# Single swaps in a nanobody against an Imm42 family immunity protein

Target, an Imm42 family immunity protein from Psychrobacter: MQYTMNEDKTFGFQWDVDSRSNGFIYGIVQIIIGDKIYPTSLPSENHYTLTTIFGNLKSSFDEKLYCGEYNNQDFGEKKFDIEKYNNSQLDNVLYIGTSYMGSGVSESFDLDSLLLCMGYSDNIERLFYSFDYGESFSEIRYPKGTVESVIRALPTYKDLESFII

Starting nanobody (VHH): QVQLQESGGGLVQAGGSLRLSCAASGSIKSNTLMGWYRQAPGKQRELVAHSLYVKFINYADSVKGRFTISRDNAKNTVYLQMNSLKPEDTAVYYCNARDPNSKDPADQYWGQGTQVTVSS

Structure prediction before any mutation:
């Protein structure tokens, strides 16, 4: 089991490589948010496409959004209400992607149930998360850079390849 | 990278129904904003409906209660169920996929369009 975590281990991922097929690397992954782990149990078979999941997570932090002048684009202390996604109340919210592709989908675990959104408020990262398709959201706060740096530190294809036996 | 292919258009009488499909080739992220636009002759392209994270949906006022968008991320497909069709719904319907985090028009994809014609 491998770990990509922040220093105090309150945000990150635990993962392990299983196999490679058709240029994709498969395995298991769980997100850790505070004292919560999701999913709470892992499938015995039909592992996830790690190369797709990690690629989608990283691509959510497009350089155009984080080109070093983010202070003028803070979400601030506004109320998070995902149903307002199409108006200015949710300006400067980052929508993080976790979807997968291919035949490796686990029927007992559905990544569409995991929703991750975030925004900056001065020196704070506000993480808004759901494990239930967005029926309910929780918030956890981190020092600025915490969520972004952990996601950007997720293994590359080349890193994952080194774990294949 | 992503290619979108619409299907299901055609000729239908007023009050009828059609179901449009848009199949995507390539990876579609769960945060991708997927939707439908339409363009009638001599008019600007307008939003019909889009969805975020499958569940969060916005409709144009002119189609609320008649049209339903749905999305199947496992099949990389978005659907538009069109009921109670009116002659005013006659247009070319376009599938769209875009990154909700990007303001760059190049970070979106369009299908080729499918014609919907509603006769009185």
């Amino acid at each position: 089991m491998q770990y990509t975590m922040n220093e105090d281990k309150t945000f990150g991922f635990q993962w392990d490589v299983d196999s490679r097929s058709n240029g994709f690397i498969y395995g298991i992954v769980q997100i850790i948010i505070g004292d919560k782990i999701y999913p709470t149990s892992l499938p015995s078979e039909n592992h996830y496409t790690l190369t797709t999941i990690f690629g989608n997570l990283k691509s959510s932090f497009d350089e155009k959004l984080y080109c070093g002048e983010y202070n003028n684009q803070d979400f601030g202390e506004k109320k998070f209400d995902i149903e307002k996604y199409n108006n200015s109340q949710l300006d400067n919210v980052l929508y993080i992607g976790t979807s997968y592709m291919g035949s490796g989908v686990s029927e007992s675990f559905d990544l569409d149930s995991l929703l991750l959104c975030m925004g900056y408020s001065d020196n704070i990262e506000r993480l808004f998360y759901s494990f239930d398709y967005g029926e309910s959201f929780s918030e956890i706060r981190y020092p600025k850079g915490t969520v972004e740096s952990v996601i950007r530190a997720l293994p590359t294809y080349k890193d994952l390849e080194s774990f294949i036996i | 990278q992503v290619q979108l292919q619409e299907s299901g258009g055609g000729l239908v009488q007023a009050g009828g129904s059609l179901r449009l499909s848009c199949a995507a080739s390539g990876s579609i992220k769960s945060n991708t904003l997927m939707g439908w636009y339409r363009q009638a002759p001599g008019k600007q392209r307008e939003l019909v409906a889009h969805s975020l994270y499958v569940k969060f949906i916005n409709y144009a006022d002119s189609v609320k209660g008649r049209f339903t968008i749905s999305r199947d991320n496992a099949k990389n497909t978005v659907y538009l169920q069109m009921n109670s069709l009116k002659p005013e719904d006659t247009a070319v319907y376009y599938c769209n996929a875009r990154d909700p985090n990007s303001k760059d028009p190049a970070d979106q994809y369009w299908g080729q369009g499918t014609q919907v014609t509603v006769s009185s």

The site spans the target's strand residues L94–I96 and L115–C117, a helix bearing N56 and S59, and loops carrying K64, Y85 and E135. All three nanobody CDRs reach it. Numbering runs sequentially along each chain, without an antibody scheme.

All structures and outcomes here are computed, so every statement about binding is a prediction from a modeled interface. Each step makes one swap in the running best, and only a swap that ranks better is carried forward.

## 1. P100→S

P100→S in CDR3 ranks far worse than the starting design. Proline rests against the target's Y95, whereas the serine variant cannot be placed reliably. Serine probably sacrifices both nonpolar contact and the ring that restrains the loop.

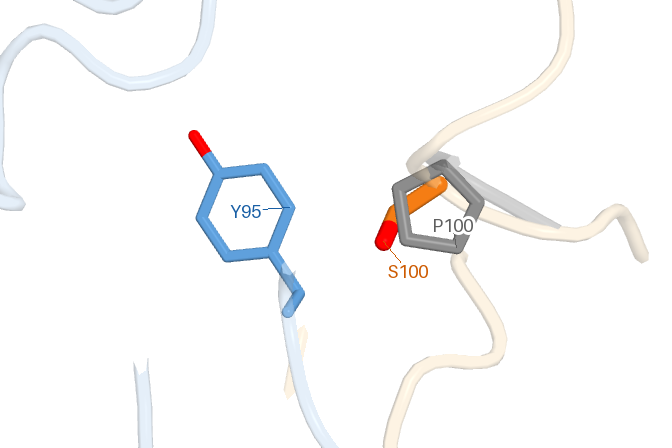
P100→S overlaid on the earlier pose near target Y95, with the old side chain gray, the new one orange and target residues blue. Here and below, any dashes link polar atoms that lie close in one sampled model; the description keeps to bonds found in a majority of the models.

## 2. F56→M

F56→M in CDR2 is predicted to impair binding severely. Phenylalanine lies against target I82, E83, Y85, L115 and G134, and its backbone hydrogen-bonds to Y85. Methionine yields no dependable model, suggesting that a flexible hydrophobic chain cannot replace a flat ring here.

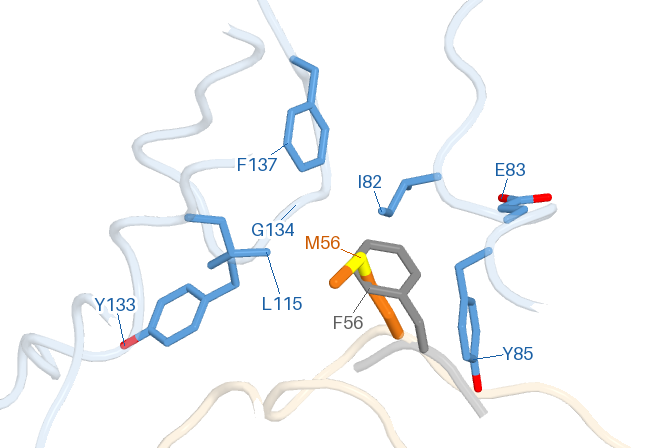
F56→M with target I82, E83, Y85, L115 and G134.

## 3. D107→F

D107→F in CDR3 is predicted to be very harmful. Aspartate forms a salt bridge with target K64, and with phenylalanine the binding mode becomes uncertain. Lost charge pairing or added bulk could be responsible.

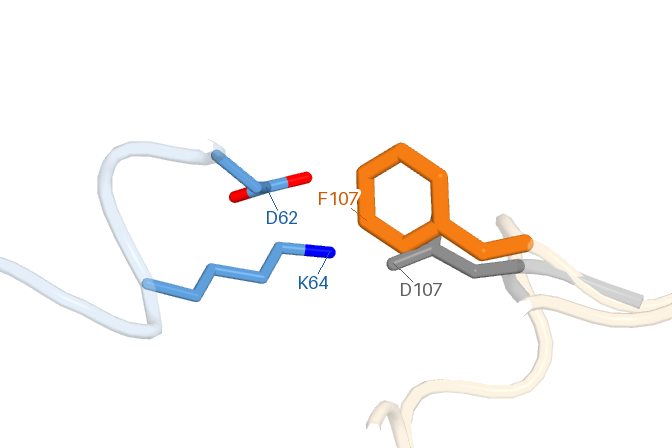
D107→F on the earlier pose, near target D62 and K64.

## 4. K55→Y

K55→Y in CDR2 ranks much worse. Lysine pairs with the target's E135, a salt bridge that neutral tyrosine cannot form. The variant has no credible placement, plausibly because that attraction helps position CDR2.

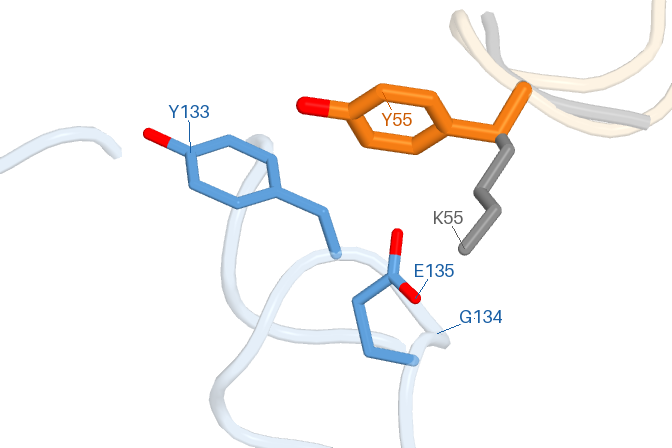
K55→Y on the earlier pose, beside target Y133, G134 and E135.

## 5. N31→Y

N31→Y in CDR1 is predicted to improve binding, and becomes the running best. Asparagine touches target Y95, I96 and G97 and hydrogen-bonds to the Y95 backbone. Tyrosine gives up that bond but lies against the same residues, perhaps covering them better with its ring.

Elsewhere, binder M34 and N76 gain contact with target M101. Binder K29 stops packing against target N56, while binder S30 and Y53 lose hydrogen bonds to the backbones of target T98 and I96, respectively. The benefit may therefore partly reflect a resettled interface.

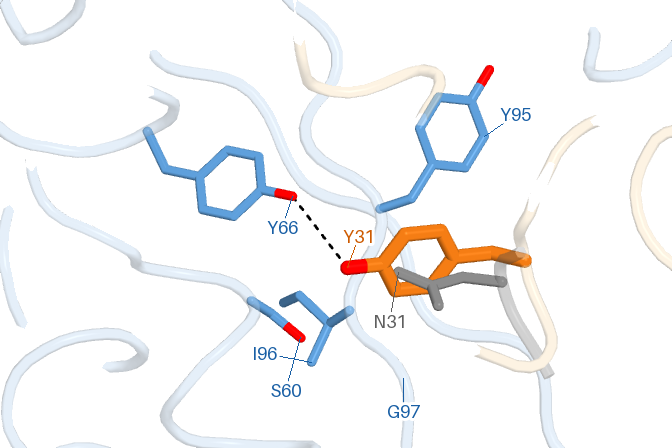
N31→Y with target Y95, I96 and G97.

## 6. N101→D

N101→D in CDR3 ranks far below the running best, which now carries Y31. Asparagine sits against target L94 and Y95 and hydrogen-bonds to the Y95 backbone. Aspartate produces no trustworthy complex. It is similar in size but charged and lacks the amide donor, which points to that hydrogen bond as important.

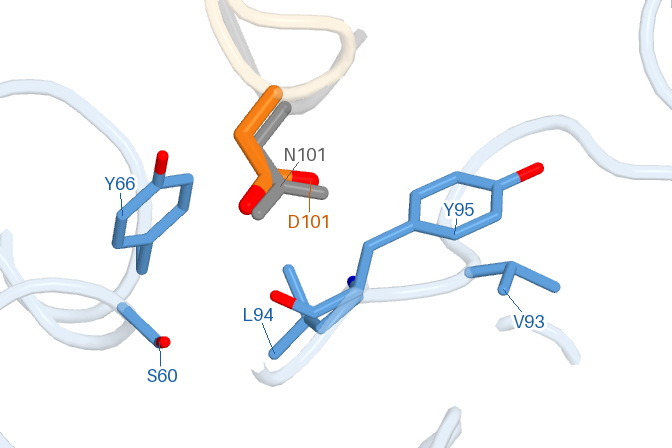
N101→D on the earlier pose, near target V93, L94 and Y95.

## 7. N101→F

N101→F is also predicted to be strongly harmful, leaving the nanobody's position unresolved. A phenyl ring might seem to suit target L94 and Y95, but it is bulkier than asparagine and cannot reproduce the hydrogen bond to the strand.

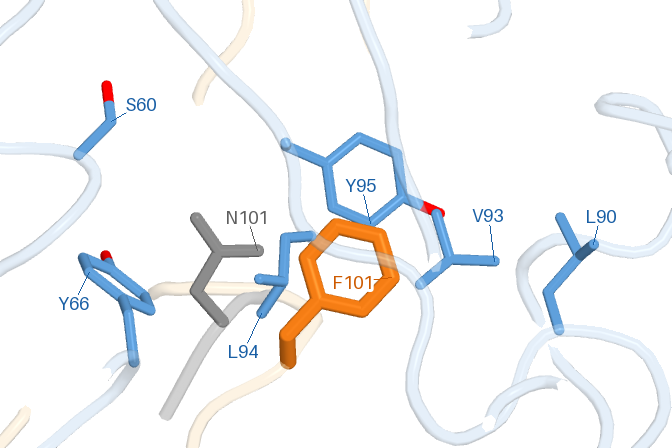
N101→F on the earlier pose, near target L90, L94 and Y95.

## 8. K55→Y

K55→Y, now made alongside Y31, again ranks far worse. Lysine contacts target G134 and forms the E135 salt bridge, whereas tyrosine lies against target Y133. The nanobody shifts, separating binder N76 from target M101 and binder K103 from target Y70. The aromatic contact appears to be a poor substitute for the charge pair.

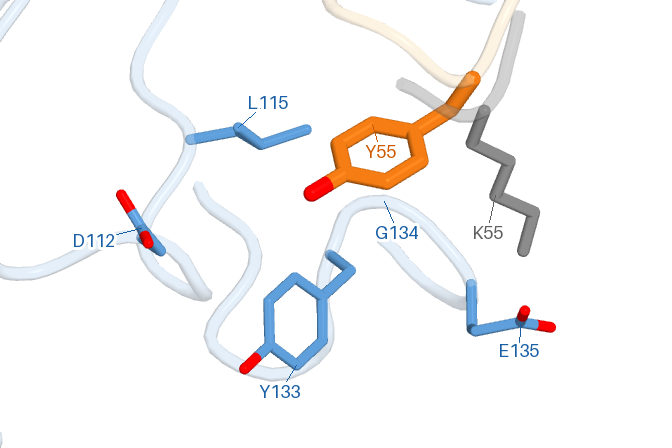
K55→Y with target Y133, G134 and E135.

## 9. I28→R

I28→R in CDR1 is predicted to weaken binding sharply. In the running best, isoleucine nestles against target M101, and their backbones share a hydrogen bond. No convincing arrangement emerges with arginine, whose long, charged side chain presumably fits poorly beside this nonpolar partner.

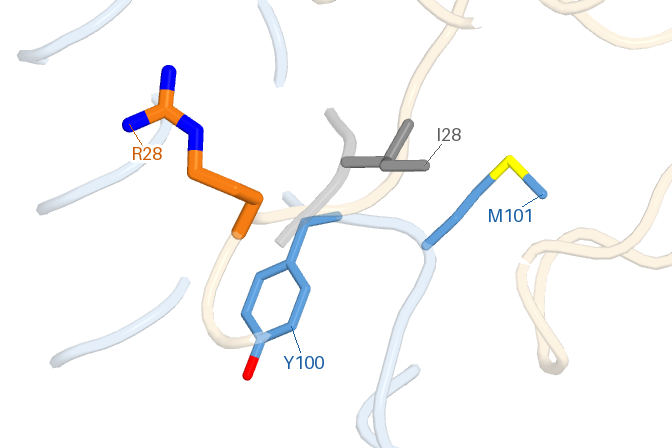
I28→R on the earlier pose, beside target Y100 and M101.

## 10. K103→S

K103→S in CDR3 ranks much worse. Lysine leans on target Y70, which the short serine only grazes. Binder L52 gains contact with target N86, but binder L33 and H50 stop packing against target Y85, and H50 loses its backbone hydrogen bond there. This loosening around Y85 may matter more than the local change.

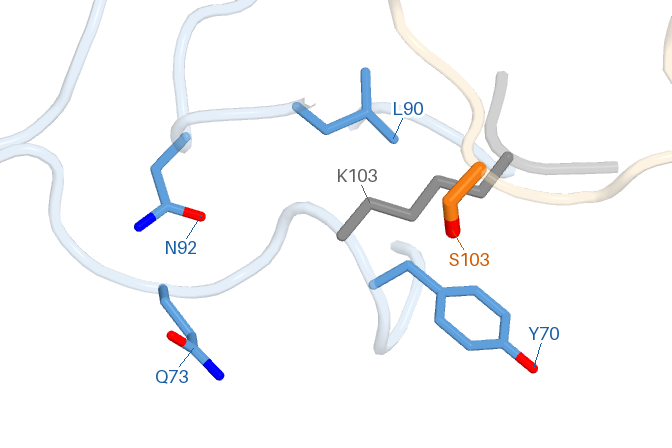
K103→S with target Y70, Q73, L90 and N92.

## 11. N101→W

N101→W is predicted to impair binding greatly. Asparagine's contacts with target L94 and Y95 give way to an indeterminate pose. Tryptophan has a hydrogen-bond donor, but its large ring probably cannot present it to the Y95 backbone as the small amide does.

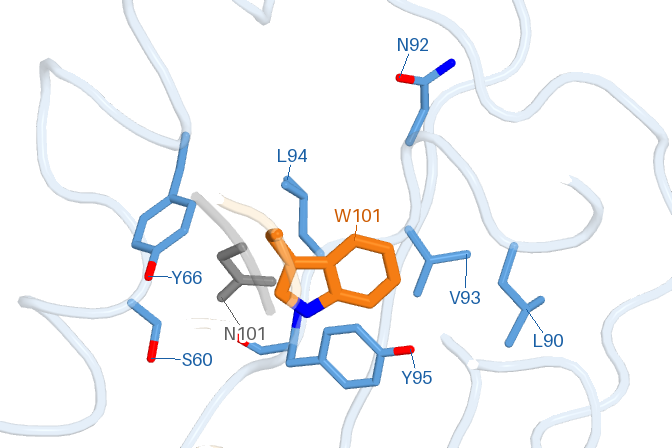
N101→W on the earlier pose, near target V93, L94 and Y95.

## 12. Y31→I

Y31→I in CDR1 ranks far worse. Tyrosine covers target Y95, I96 and G97, while the isoleucine variant cannot be docked with confidence. Both asparagine and tyrosine are accommodated here, so a planar group with a polar end may suit this surface better than a branched hydrocarbon.

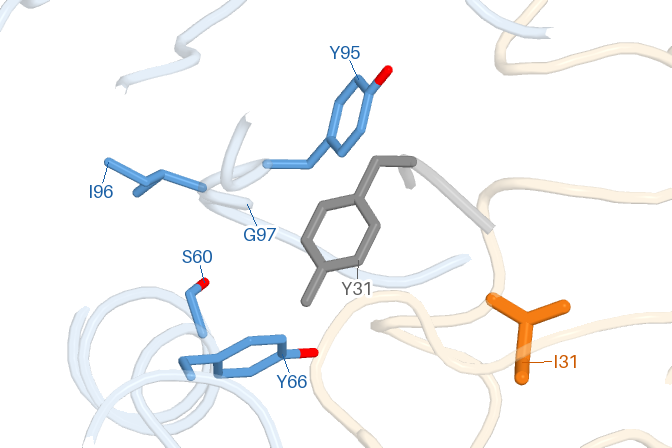
Y31→I on the earlier pose, beside target Y95, I96 and G97.

## 13. S102→Q

S102→Q in CDR3 is predicted to be helpful and joins Y31 in the running best. Serine touches target L65, whereas the longer glutamine lies against target K64. Binder K103 also leaves target Y70. Glutamine's reach and polarity may suit the lysine, although this exchange of contacts does not clearly explain the gain.

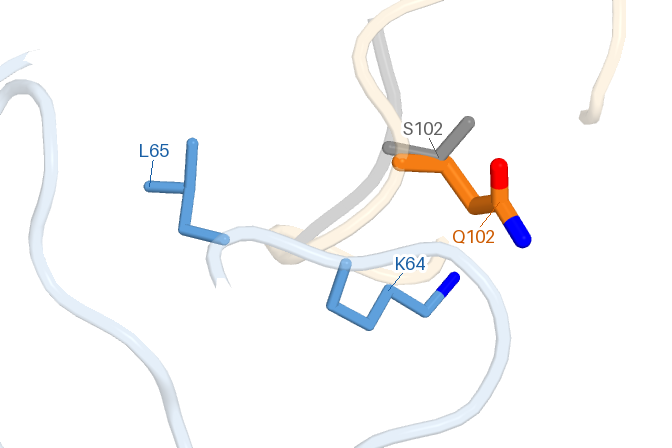
S102→Q with target K64 and L65.

## 14. Y53→E

Y53→E in CDR2 ranks far below the running best with Y31 and Q102. Tyrosine packs against target Y95 and L115, and glutamate leaves the complex poorly defined. The swap removes a ring and likely puts a charge on a hydrophobic patch, near the target's acidic D112.

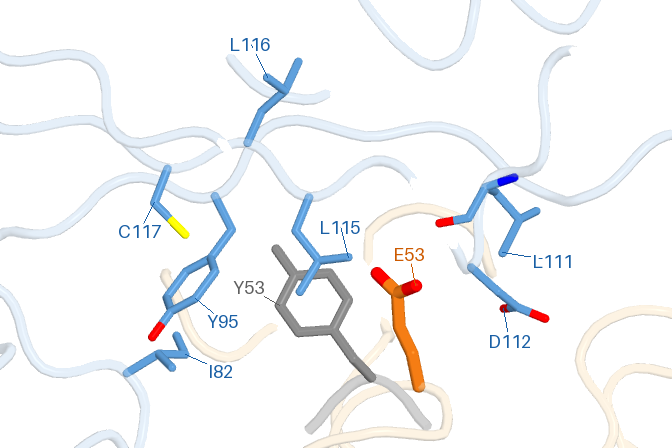
Y53→E on the earlier pose, near target Y95, D112 and L115.

## 15. N101→L

N101→L in CDR3 is predicted to be very harmful, and gives no reliable structure. Leucine resembles asparagine in shape and could in principle touch target L94 and Y95, but its side chain cannot hydrogen-bond. Bulk alone therefore seems unlikely to explain this position's sensitivity.

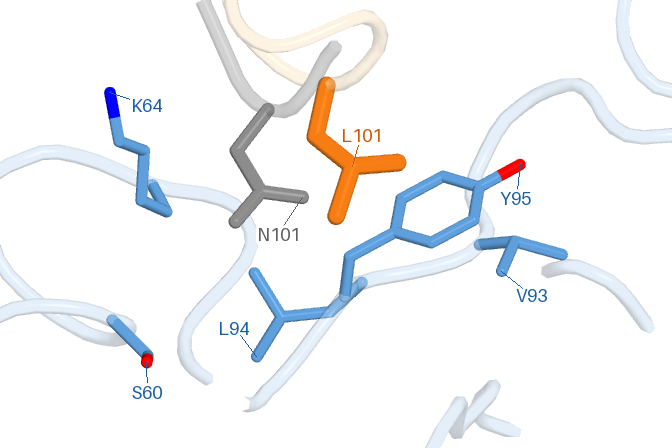
N101→L on the earlier pose, near target V93, L94 and Y95.

## 16. N101→M

N101→M ranks much worse, again without a dependable pose. Methionine is flexible enough to adapt to many surfaces, yet cannot replace asparagine's hydrogen bond to the target Y95 backbone. Every replacement tried here is consistent with a need for a compact, neutral amide.

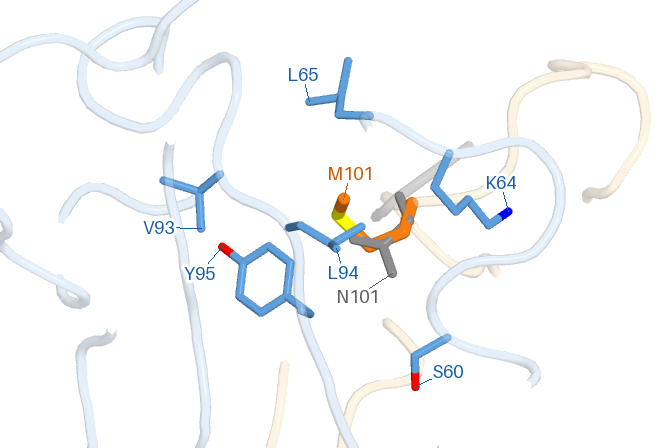
N101→M on the earlier pose, near target K64, L94 and Y95.

## The best design and what the target favors

The best design carries N31→Y + S102→Q. It ranks better than the start, and its predicted interface is moderately confident.

Final sequence: QVQLQESGGGLVQAGGSLRLSCAASGSIKSYTLMGWYRQAPGKQRELVAHSLYVKFINYADSVKGRFTISRDNAKNTVYLQMNSLKPEDTAVYYCNARDPNQKDPADQYWGQGTQVTVSS

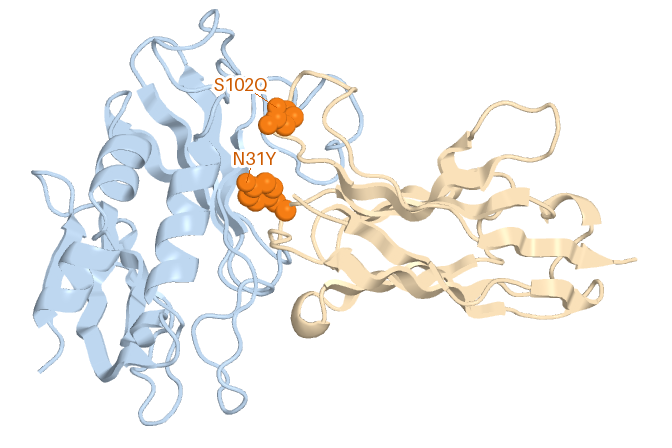
The final complex, with the target pale blue, the binder pale orange and the side chains changed from the start as orange spheres.

The predictions favor an interface built around the target's Y95 and Y85. Around Y95, they favor aromatic rings at binder positions 31 and 53, proline at 100 and asparagine at 101 to hydrogen-bond with the strand. Around Y85, they favor phenylalanine at binder position 56. Binder L33, H50, L52 and N58 also engage Y85, but are not varied.

At the edges, the preferred binder residues are a positive K55 facing target E135, a nonpolar I28 and glutamine at 102 beside target K64. Binder K103 and D107 also outrank their replacements, although the final model has K103 against target L65 instead of Y70 and lacks the D107 salt bridge.

The predictions argue against replacing the interface rings with aliphatic or charged side chains, putting arginine at 28, shrinking K103, and trading the polar contacts of K55 or N101 for hydrophobic bulk.